The binder covered a mixed surface on a DUF6630 domain-containing protein from Nocardiaceae, where helices, strands and loops placed hydrophobic side chains among acidic ones. It was a nanobody of 123 residues, with binding loops CDR1, CDR2 and CDR3.

Target sequence: MPDTQQITQALSEIVELIAPGSKPSQARLAEEIASRGIADTWAPSSALLRALYPDGPDIRAAGGLYEAGIANCDCNDTPGMIRDSLIELPACPAALNWDWLNEFDEFDESNDRWDPEELENFLWPLAARCRELGSALIILDTGSDGYGIGFVSADHIDRIVELAQIANCDLSVVHPGVETFLV

Starting nanobody: QVQLQESGGGLVQAGGSLRLTCALSERTDLINSLGWFRQPPGKEREFVASLKVENGVTHYTDSVKGRFTISRDNAENTLYLQMNSLKTEDTAVYYCAADVSLLRSSRGEYDYWGQGTQVTVSS

The predicted pose of the binder on its target:
Amino acid sequence: MPDTQQITQALSEIVELIAPGSKPSQARLAEEIASRGIADTWAPSSALLRALYPDGPDIRAAGGLYEAGIANCDCNDTPGMIRDSLIELPACPAALNWDWLNEFDEFDESNDRWDPEELENFLWPLAARCRELGSALIILDTGSDGYGIGFVSADHIDRIVELAQIANCDLSVVHPGVETFLV
Amino acid sequence: QVQLQESGGGLVQAGGSLRLTCALSERTDLINSLGWFRQPPGKEREFVASLKVENGVTHYTDSVKGRFTISRDNAENTLYLQMNSLKTEDTAVYYCAADVSLLRSSRGEYDYWGQGTQVTVSS
């Protein structure tokens, strides 16, 4: 079983893979671990969210640098709302095309017909498009009504899966799905 | 269509151990999350433990942490719940569940459910 030092090191490496070179993200991770520990079953996931999505005045005090490595989305966010959060991330692939969203009948953000249980119908095609660009879509479950979503180099997929297991952190790689999941 | 079948329930004395088994259908590659839930007498069904298929990440409700262990075999066709140091409060019908979503609500609203197996812990 991994000890606290192994868990902490794995979380730090996850942060480095998602937000390479970000000293502020590493500092927030260390502060969260020091203040709250990692003993609670959701503590590793919460620490990653805090590290990669800072809330409060610092995210808005953008003296030229946006420092979020991951978007923080609500479980009811529509595909359009999720896209709007993702396009602000530095790791969002610049070539990523969003025109395929016009094929969702419920794409309008004001439309109350979007069913959050259909989230995978949005995530799977998105993940496939990310892979075409050498990127991978990642999802962070924090055990709450929200979740983290972001990007990592496709070269790091196996390492992300391994590190998540070491840390017991509910960070998943979204694999391009096949339509059979939806039957 | 994922099908789930629990076994291993029964009567056990407080302080004892019991191992629940859940057999899953051959379509386990469609599943991202596996879980155990329980329904105590006269109460709503509640979350016990979960496991992510890809990376093995586990979660436990506080009342069972350190006593219960969720696991699966390498073939991913069987889910287990090892229950140690059982208490009378653990008496419930236990259900295994499987979900295609990468995310879960705090209530664990899973897509597929087994029929349940009774666990009774006597004093």

Numbering runs sequentially along each chain rather than by an antibody scheme, and every substitution was in the binder. All structures and outcomes here were computed, and no affinity was measured. The starting nanobody served as the first running best.

## Design 1

Val57 to Leu was paired with Leu102 to Lys. Val57, in CDR2, had rested against target Asn168, Cys169 and Asp170; Leu102, in CDR3, had touched target Val174 and hydrogen-bonded through its backbone to target Glu120. Per the model, binding fell sharply, and no reliable pose emerged. Placing a charge beside a hydrophobic valine may have been costly.

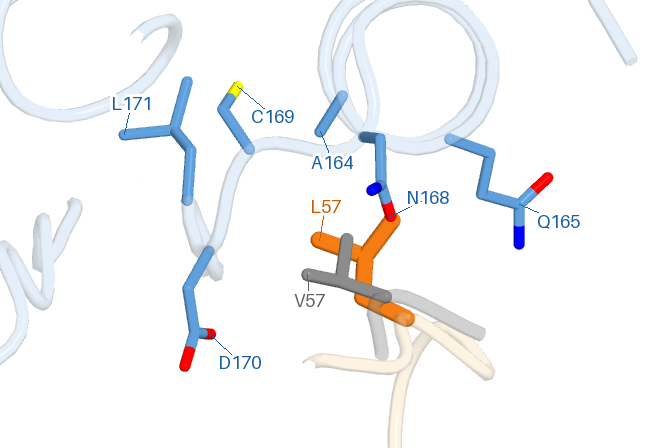
Val57 to Leu near target Asn168, Cys169 and Asp170, with the old side chain gray, the new one orange and target residues blue. In every panel, a dashed line is a polar contact in that particular model; the discussion ignores those that don't recur across predictions.

## Design 2

Asp29 to Lys, Val57 to Ile and Leu103 to Ile came together. Asp29, in CDR1, had no lasting contact, Val57 lay on the target's Asn168 loop, and Leu103 packed against target Ile139, Asp141 and Tyr147. When modeled, the complex was greatly destabilized and its geometry uncertain. Isoleucine branches closer to the backbone than leucine, so it may have fitted poorly at 103.

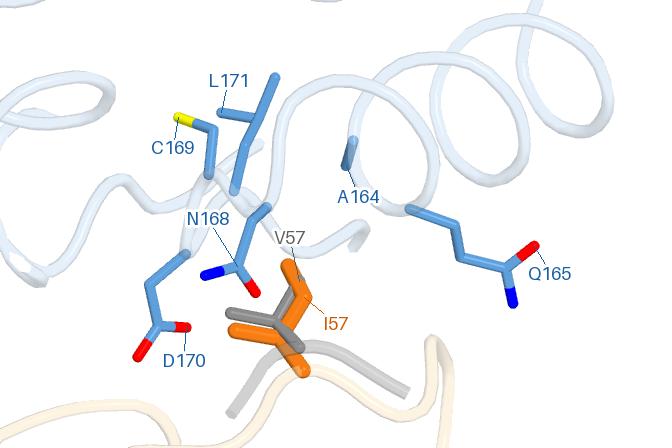
Val57 to Ile beside target Asn168, Cys169 and Asp170.

## Design 3

The substitutions were His59 to Ala, Ser101 to Asn and Arg104 to Trp. His59 had hydrogen-bonded to target Thr41 and Asp170 and leaned on target Trp42. Ser101 bonded to target Glu120, while Arg104 grazed target Asp141. Taken together, the changes appeared strongly to disfavor predicted binding, leaving no trustworthy pose. Alanine could supply neither histidine's ring nor its polar atoms, a plausible cause.

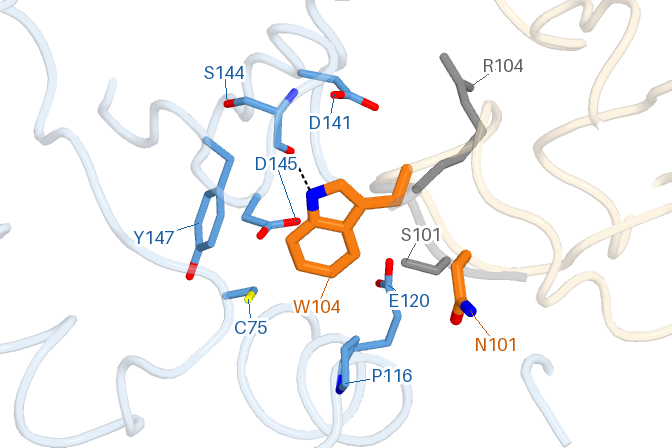
Arg104 to Trp and Ser101 to Asn near target Glu120, Asp141 and Tyr147.

## Design 4

Glu54 to Thr accompanied Val57 to Leu and His59 to Asn. Glu54 had touched target Val161 and hydrogen-bonded to target His175; Val57 and His59 met target Asp170 and its surroundings. With these engineered in, the target was predicted to find a much looser partner.

The pose shifted. Thr54 bonded to target Ser172 instead, Leu57 kept valine's contacts, and Asn59 only brushed target Thr41 and Trp42. Binder Thr58 also lost its backbone bond to target Asn168. The shorter side chains at 54 and 59 probably loosened CDR2's hold.

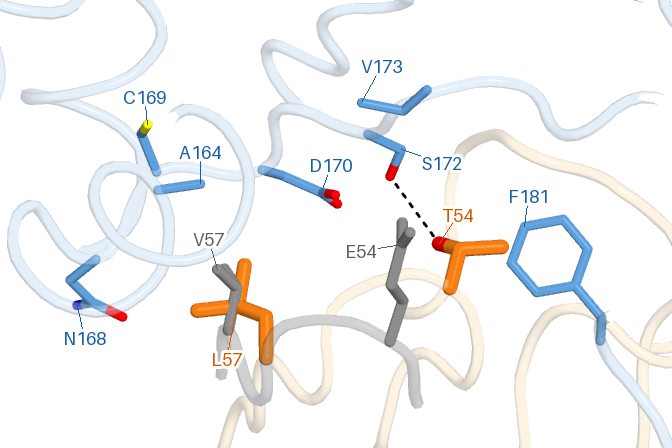
Val57 to Leu and Glu54 to Thr near target Asn168, Asp170 and Ser172.

## Design 5

This design combined Glu54 to Phe, Ser101 to Asp and Leu102 to Met. Glu54 had bonded to target His175, and both CDR3 residues to target Glu120. Its computed standing was far below the running best, with no dependable pose. Phenylalanine could not preserve the hydrogen bond, and aspartate risked repelling the glutamate.

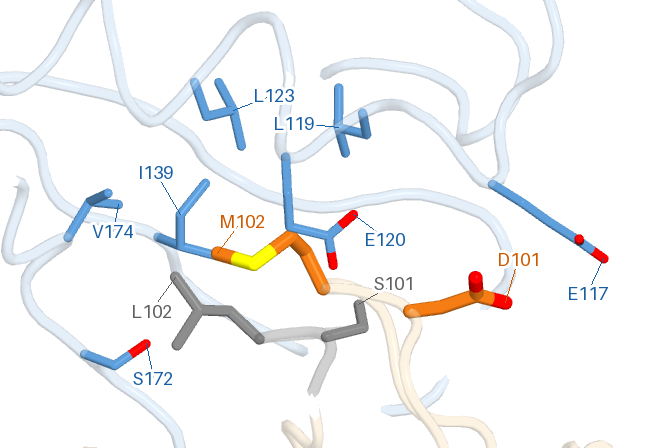
Leu102 to Met and Ser101 to Asp near target Glu120, Ile139 and Val174.

## Design 6

Asp29 to Leu joined Glu54 to Met and Arg104 to Lys. Only Glu54 had made substantial contact, with target Val161 and His175. The changes badly hurt predicted binding, and the model could not place the binder with confidence. Losing the polar tip at 54 was a possible reason, though no substitution was isolated.

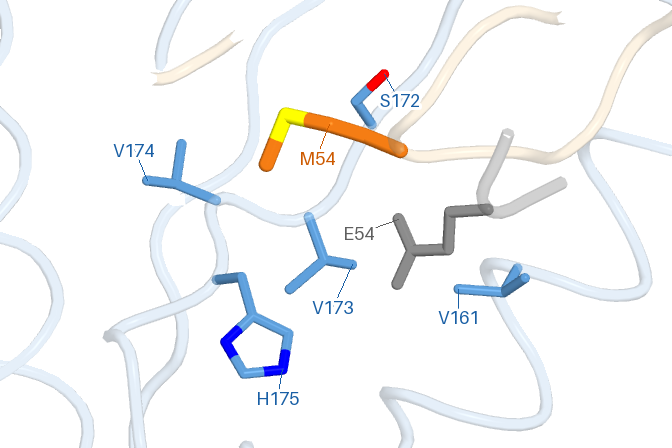
Glu54 to Met near target Val161, Val173 and His175.

## Design 7

Leu30 to Met, Asn55 to Asp and Gly56 to Ser were introduced. Leu30 had touched target Phe181, and Gly56 skimmed target Asn168. Asn55 lay against target Ala164 and hydrogen-bonded to the backbone of target Leu171. In the model, binding moved steeply downward, without a credible pose. Aspartate lacks asparagine's hydrogen-bond donor, which that backbone contact may have required.

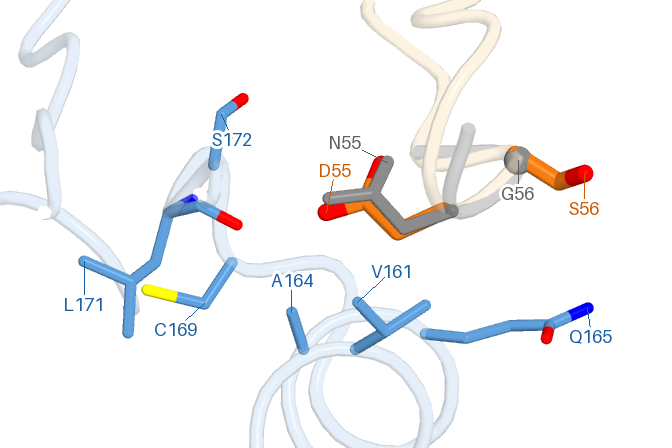
Asn55 to Asp and Gly56 to Ser, laid onto the earlier pose, near target Ala164, Gln165 and Leu171.

## Design 8

Asp29 to Glu altered a residue with no stable contact, and Ser101 to Asp replaced a hydrogen-bond partner of target Glu120. When the pair was modeled, the complex was plainly destabilized. Glu29 remained unengaged, while Asp101 set its negative charge near target Glu120. Exchanging a hydrogen bond for repulsion was the likely cost.

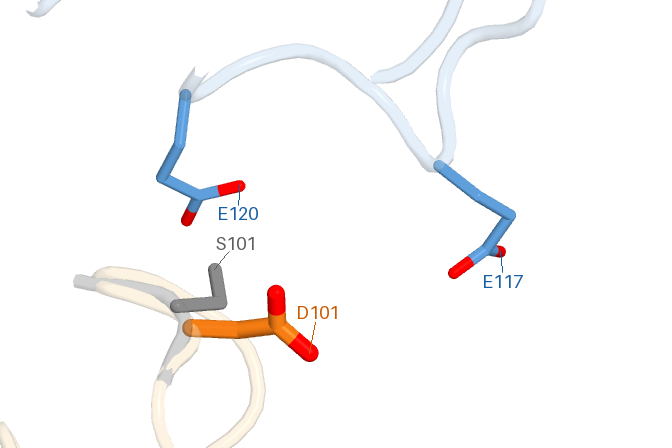
Ser101 to Asp near target Glu117 and Glu120.

## Design 9

Leu30 to Ser was paired with Glu54 to Gln. Leu30 had rested on target Phe181, and Glu54 on target Val161 and His175. Together they appeared to favor predicted binding, and this design became the running best.

Ser30 made no persistent contact. Gln54 packed against target Val161, Ser172 and Val173 and hydrogen-bonded to the Val173 backbone, while binder Arg104 gained a salt bridge to target Glu117. Glutamine kept glutamate's reach, added a donor and removed a negative charge facing an acidic protein. That probably helped, although Ser30 may have contributed.

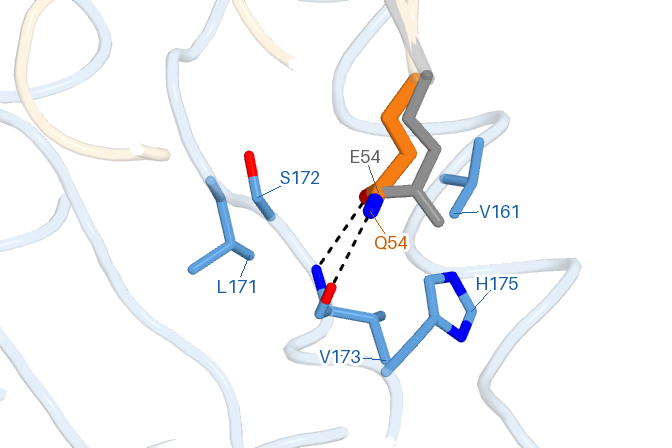
Glu54 to Gln near target Val161, Ser172, Val173 and His175.

## Design 10

With Ser30 and Gln54 carried forward, the substitutions were Lys52 to Asp, Gln54 to Arg and Ser105 to Pro. Lys52 had formed a salt bridge with target Asp170, and Gln54 bonded to target Val173. Ser105 touched target Trp42 and bonded to target Asp170 and, through its backbone, target Asp141. The target was expected to find this a far looser partner, and no pose was convincing. Charge reversal at 52 and proline's missing backbone hydrogen were both plausible causes.

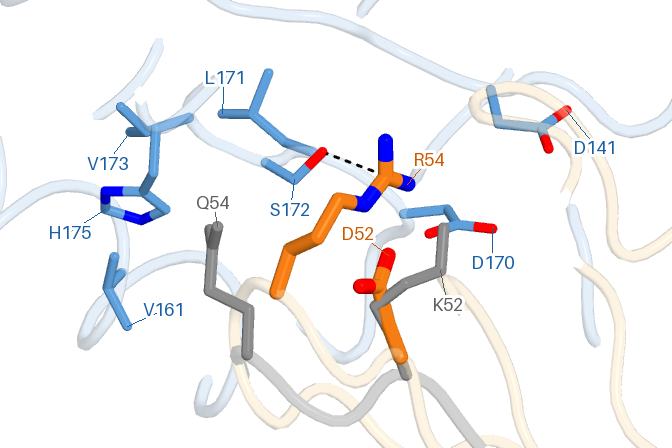
Gln54 to Arg and Lys52 to Asp near target Asp141, Asp170 and Val173.

## Design 11

Val57 to Met came with Leu102 to Ser and Ser106 to Pro. In the running best, Val57 contacted target Ala164 and the Asn168 loop, Leu102 covered target Ile139, Ser172 and Val174, and Ser106 lightly met target Trp42 and Gly143. The design greatly underperformed in the prediction, and its placement was unresolved. Serine at 102 may have left the hydrophobic patch uncovered.

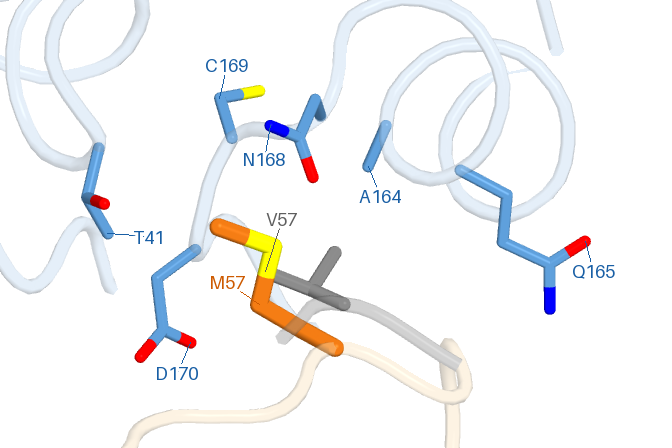
Val57 to Met near target Ala164, Asn168 and Asp170.

## Design 12

Asn55 to Leu and Arg104 to His replaced, respectively, a hydrogen-bond partner of the target's Leu171 backbone and a salt-bridge partner of target Glu117. The changes severely hurt modeled binding and yielded no reliable pose. Leucine's side chain cannot hydrogen-bond and histidine is mostly uncharged, so both interactions were presumably forfeited.

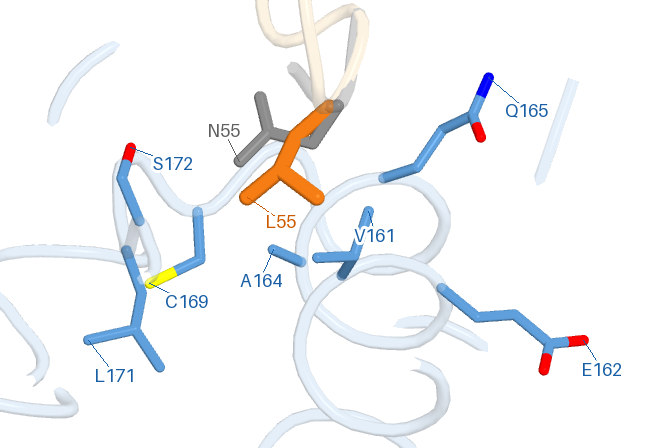
Asn55 to Leu, laid onto the earlier pose, near target Val161, Ala164 and Leu171.

## Design 13

Asp99 to Thr, Ser106 to Asn and Glu109 to Asp all lay in CDR3. Asp99 and Glu109 had no lasting contacts, and Ser106 only grazed target Trp42 and Gly143. Per the model, binding moved upward, making this the running best.

Asn106 packed against target Trp42 and hydrogen-bonded to the backbone of target Gly143; Thr99 and Asp109 stayed unengaged. Binder Gln54 gained a bond to target His175, and binder Leu102 settled against target Glu120. Meanwhile, the binder's Ser101, Arg104 and Ser105 let go of the target's Glu120, Glu117 and Trp42, respectively. Asparagine's longer reach offered one explanation, and removing the charge at 99 another.

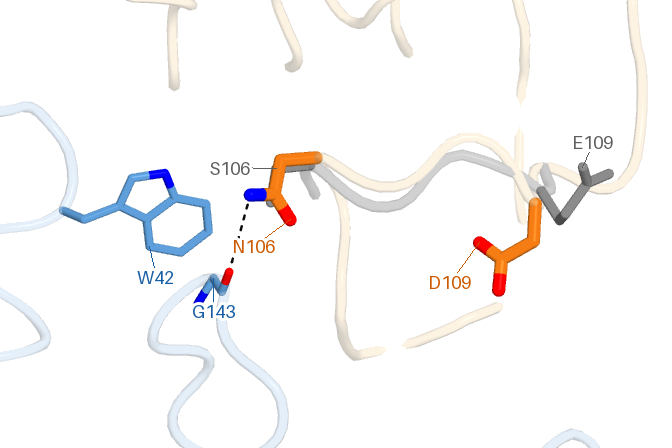
Ser106 to Asn and Glu109 to Asp, with target Trp42 and Gly143.

## Design 14

With Thr99, Asn106 and Asp109 also retained, Gln54 to Met was combined with Arg107 to His. Gln54 had bonded to target Val173 and His175, and Arg107 formed a salt bridge with target Asp145. When modeled, the complex was greatly destabilized.

Met54 preserved the packing but not the hydrogen bonds, and His107 merely brushed target Gly143. Binder Arg104 took over the bridge to target Asp145, apparently without making up the loss. Filling the space seemed insufficient without the polar interactions.

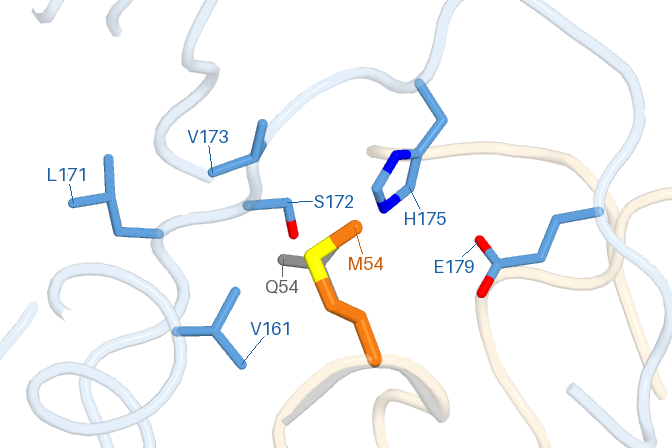
Gln54 to Met near target Val161, Val173 and His175.

## Design 15

Thr28 to Ile and Ile31 to Tyr changed CDR1 residues without stable contacts, while Leu103 to Ala changed one packed against target Ile139, Asp141 and Tyr147. Taken as a set, they appeared to disfavor predicted binding.

CDR1 gained no contact, and Ala103 reached only target Tyr147. Binder Lys52 acquired a salt bridge to target Asp141, but the lost hydrophobic packing probably outweighed it.

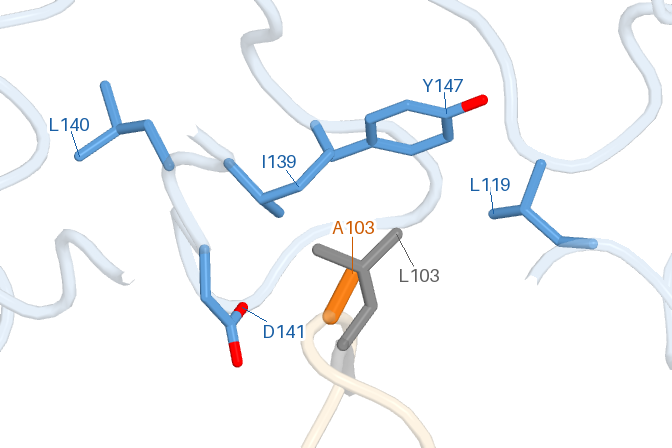
Leu103 to Ala near target Ile139, Asp141 and Tyr147.

## Design 16

Gly56 to His was paired with Ser101 to Asp. Gly56 had skimmed target Asn168, and Ser101 now only grazed target Glu120. The target was predicted to find an essentially unchanged partner, so neither substitution was kept.

His56 packed against and hydrogen-bonded to target Gln165. Asp101 again faced the like charge of target Glu120, and binder Ser105 lost its backbone bond to target Asp141. Gains and losses may have canceled, and unlike in design 8, Ser101 had no hydrogen bond to surrender.

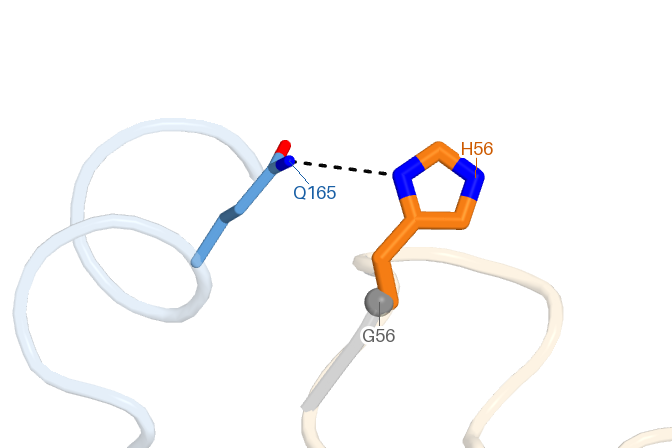
Gly56 to His beside target Gln165.

## Design 17

This design carried Asn55 to Thr, Thr58 to Val and Asn106 to Gln. Asn55 had bonded to target Leu171, Thr58 through its backbone to target Asn168, and Asn106 to target Gly143. Its computed standing was plainly below the running best.

Val58 and Gln106 preserved their predecessors' contacts. Thr55 still touched target Val161 and Ala164 but lost the Leu171 backbone bond, and binder Leu102 stopped packing against target Glu120. Threonine's shorter reach was the likeliest explanation.

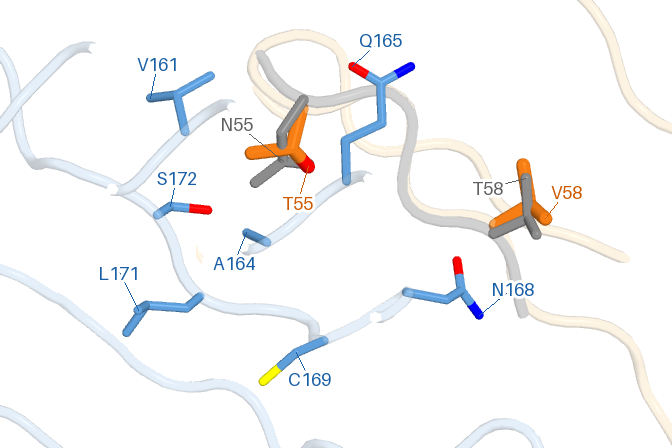
Asn55 to Thr and Thr58 to Val near target Ala164, Asn168 and Leu171.

## Design 18

Gln54 to Trp came with Asn106 to Met and Arg107 to Asn. The old residues had hydrogen-bonded to target Val173, His175 and Gly143 and formed the salt bridge to target Asp145. The changes greatly hurt predicted binding, and no pose could be trusted. Removing both amides and the positive charge probably sacrificed too much polar recognition.

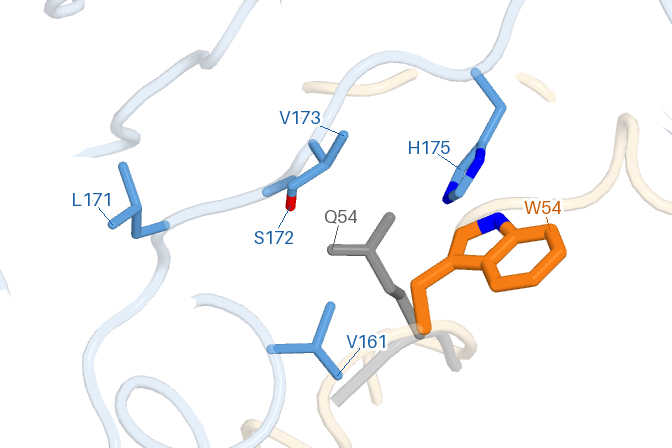
Gln54 to Trp near target Val161, Val173 and His175.

## What the predictions favored

The overall best was design 13, which carried Leu30 to Ser, Glu54 to Gln, Asp99 to Thr, Ser106 to Asn and Glu109 to Asp. Its predicted binding far exceeded that of the start, and its interface was modeled with confidence.

Final sequence: QVQLQESGGGLVQAGGSLRLTCALSERTDSINSLGWFRQPPGKEREFVASLKVQNGVTHYTDSVKGRFTISRDNAENTLYLQMNSLKTEDTAVYYCAATVSLLRSNRGDYDYWGQGTQVTVSS

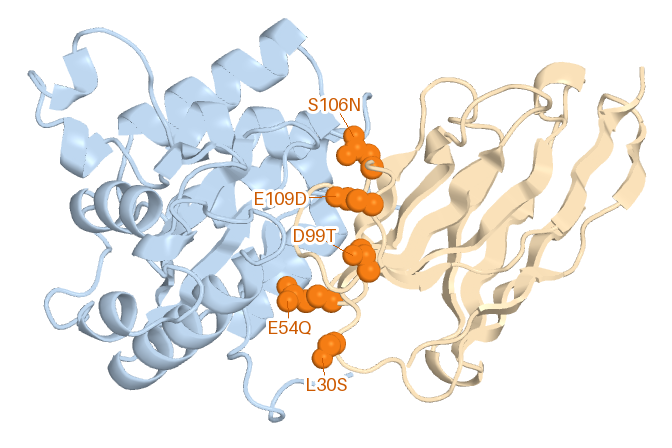
The whole final complex, with the target pale blue, the binder pale orange and side chains differing from the start as orange spheres.

CDR2 and CDR3 carried the interface, while CDR1 ended without steady contact. Because substitutions always came in groups, preferences at single positions remained inferences.

The predictions favored neutral amides that could both pack and reach the target's backbone: Gln54 at target Val173, Asn55 at target Leu171 and Asn106 at target Gly143. They favored positive charges opposite aspartates, with Lys52 facing target Asp170 and Arg107 facing target Asp145. Hydrophobic cover came from Val57 on the target's Asn168 loop and from Leu102 and Leu103 over target Ile139, Tyr147 and Val174. Binder His59 supplied a polar ring linking target Thr41, Trp42 and Asp170, while binder positions 58, 102, 104 and 105 contributed backbone hydrogen bonds.

The predictions argued for avoiding hydrophobic replacements at 54 and 55, smaller side chains at 59, 102 and 103, loss of positive charge at 52 or 107, and proline at 105 or 106. An acid facing target Glu120 was at best tolerated. The modeled target preferred close hydrophobic packing joined to well-placed amides and complementary charges.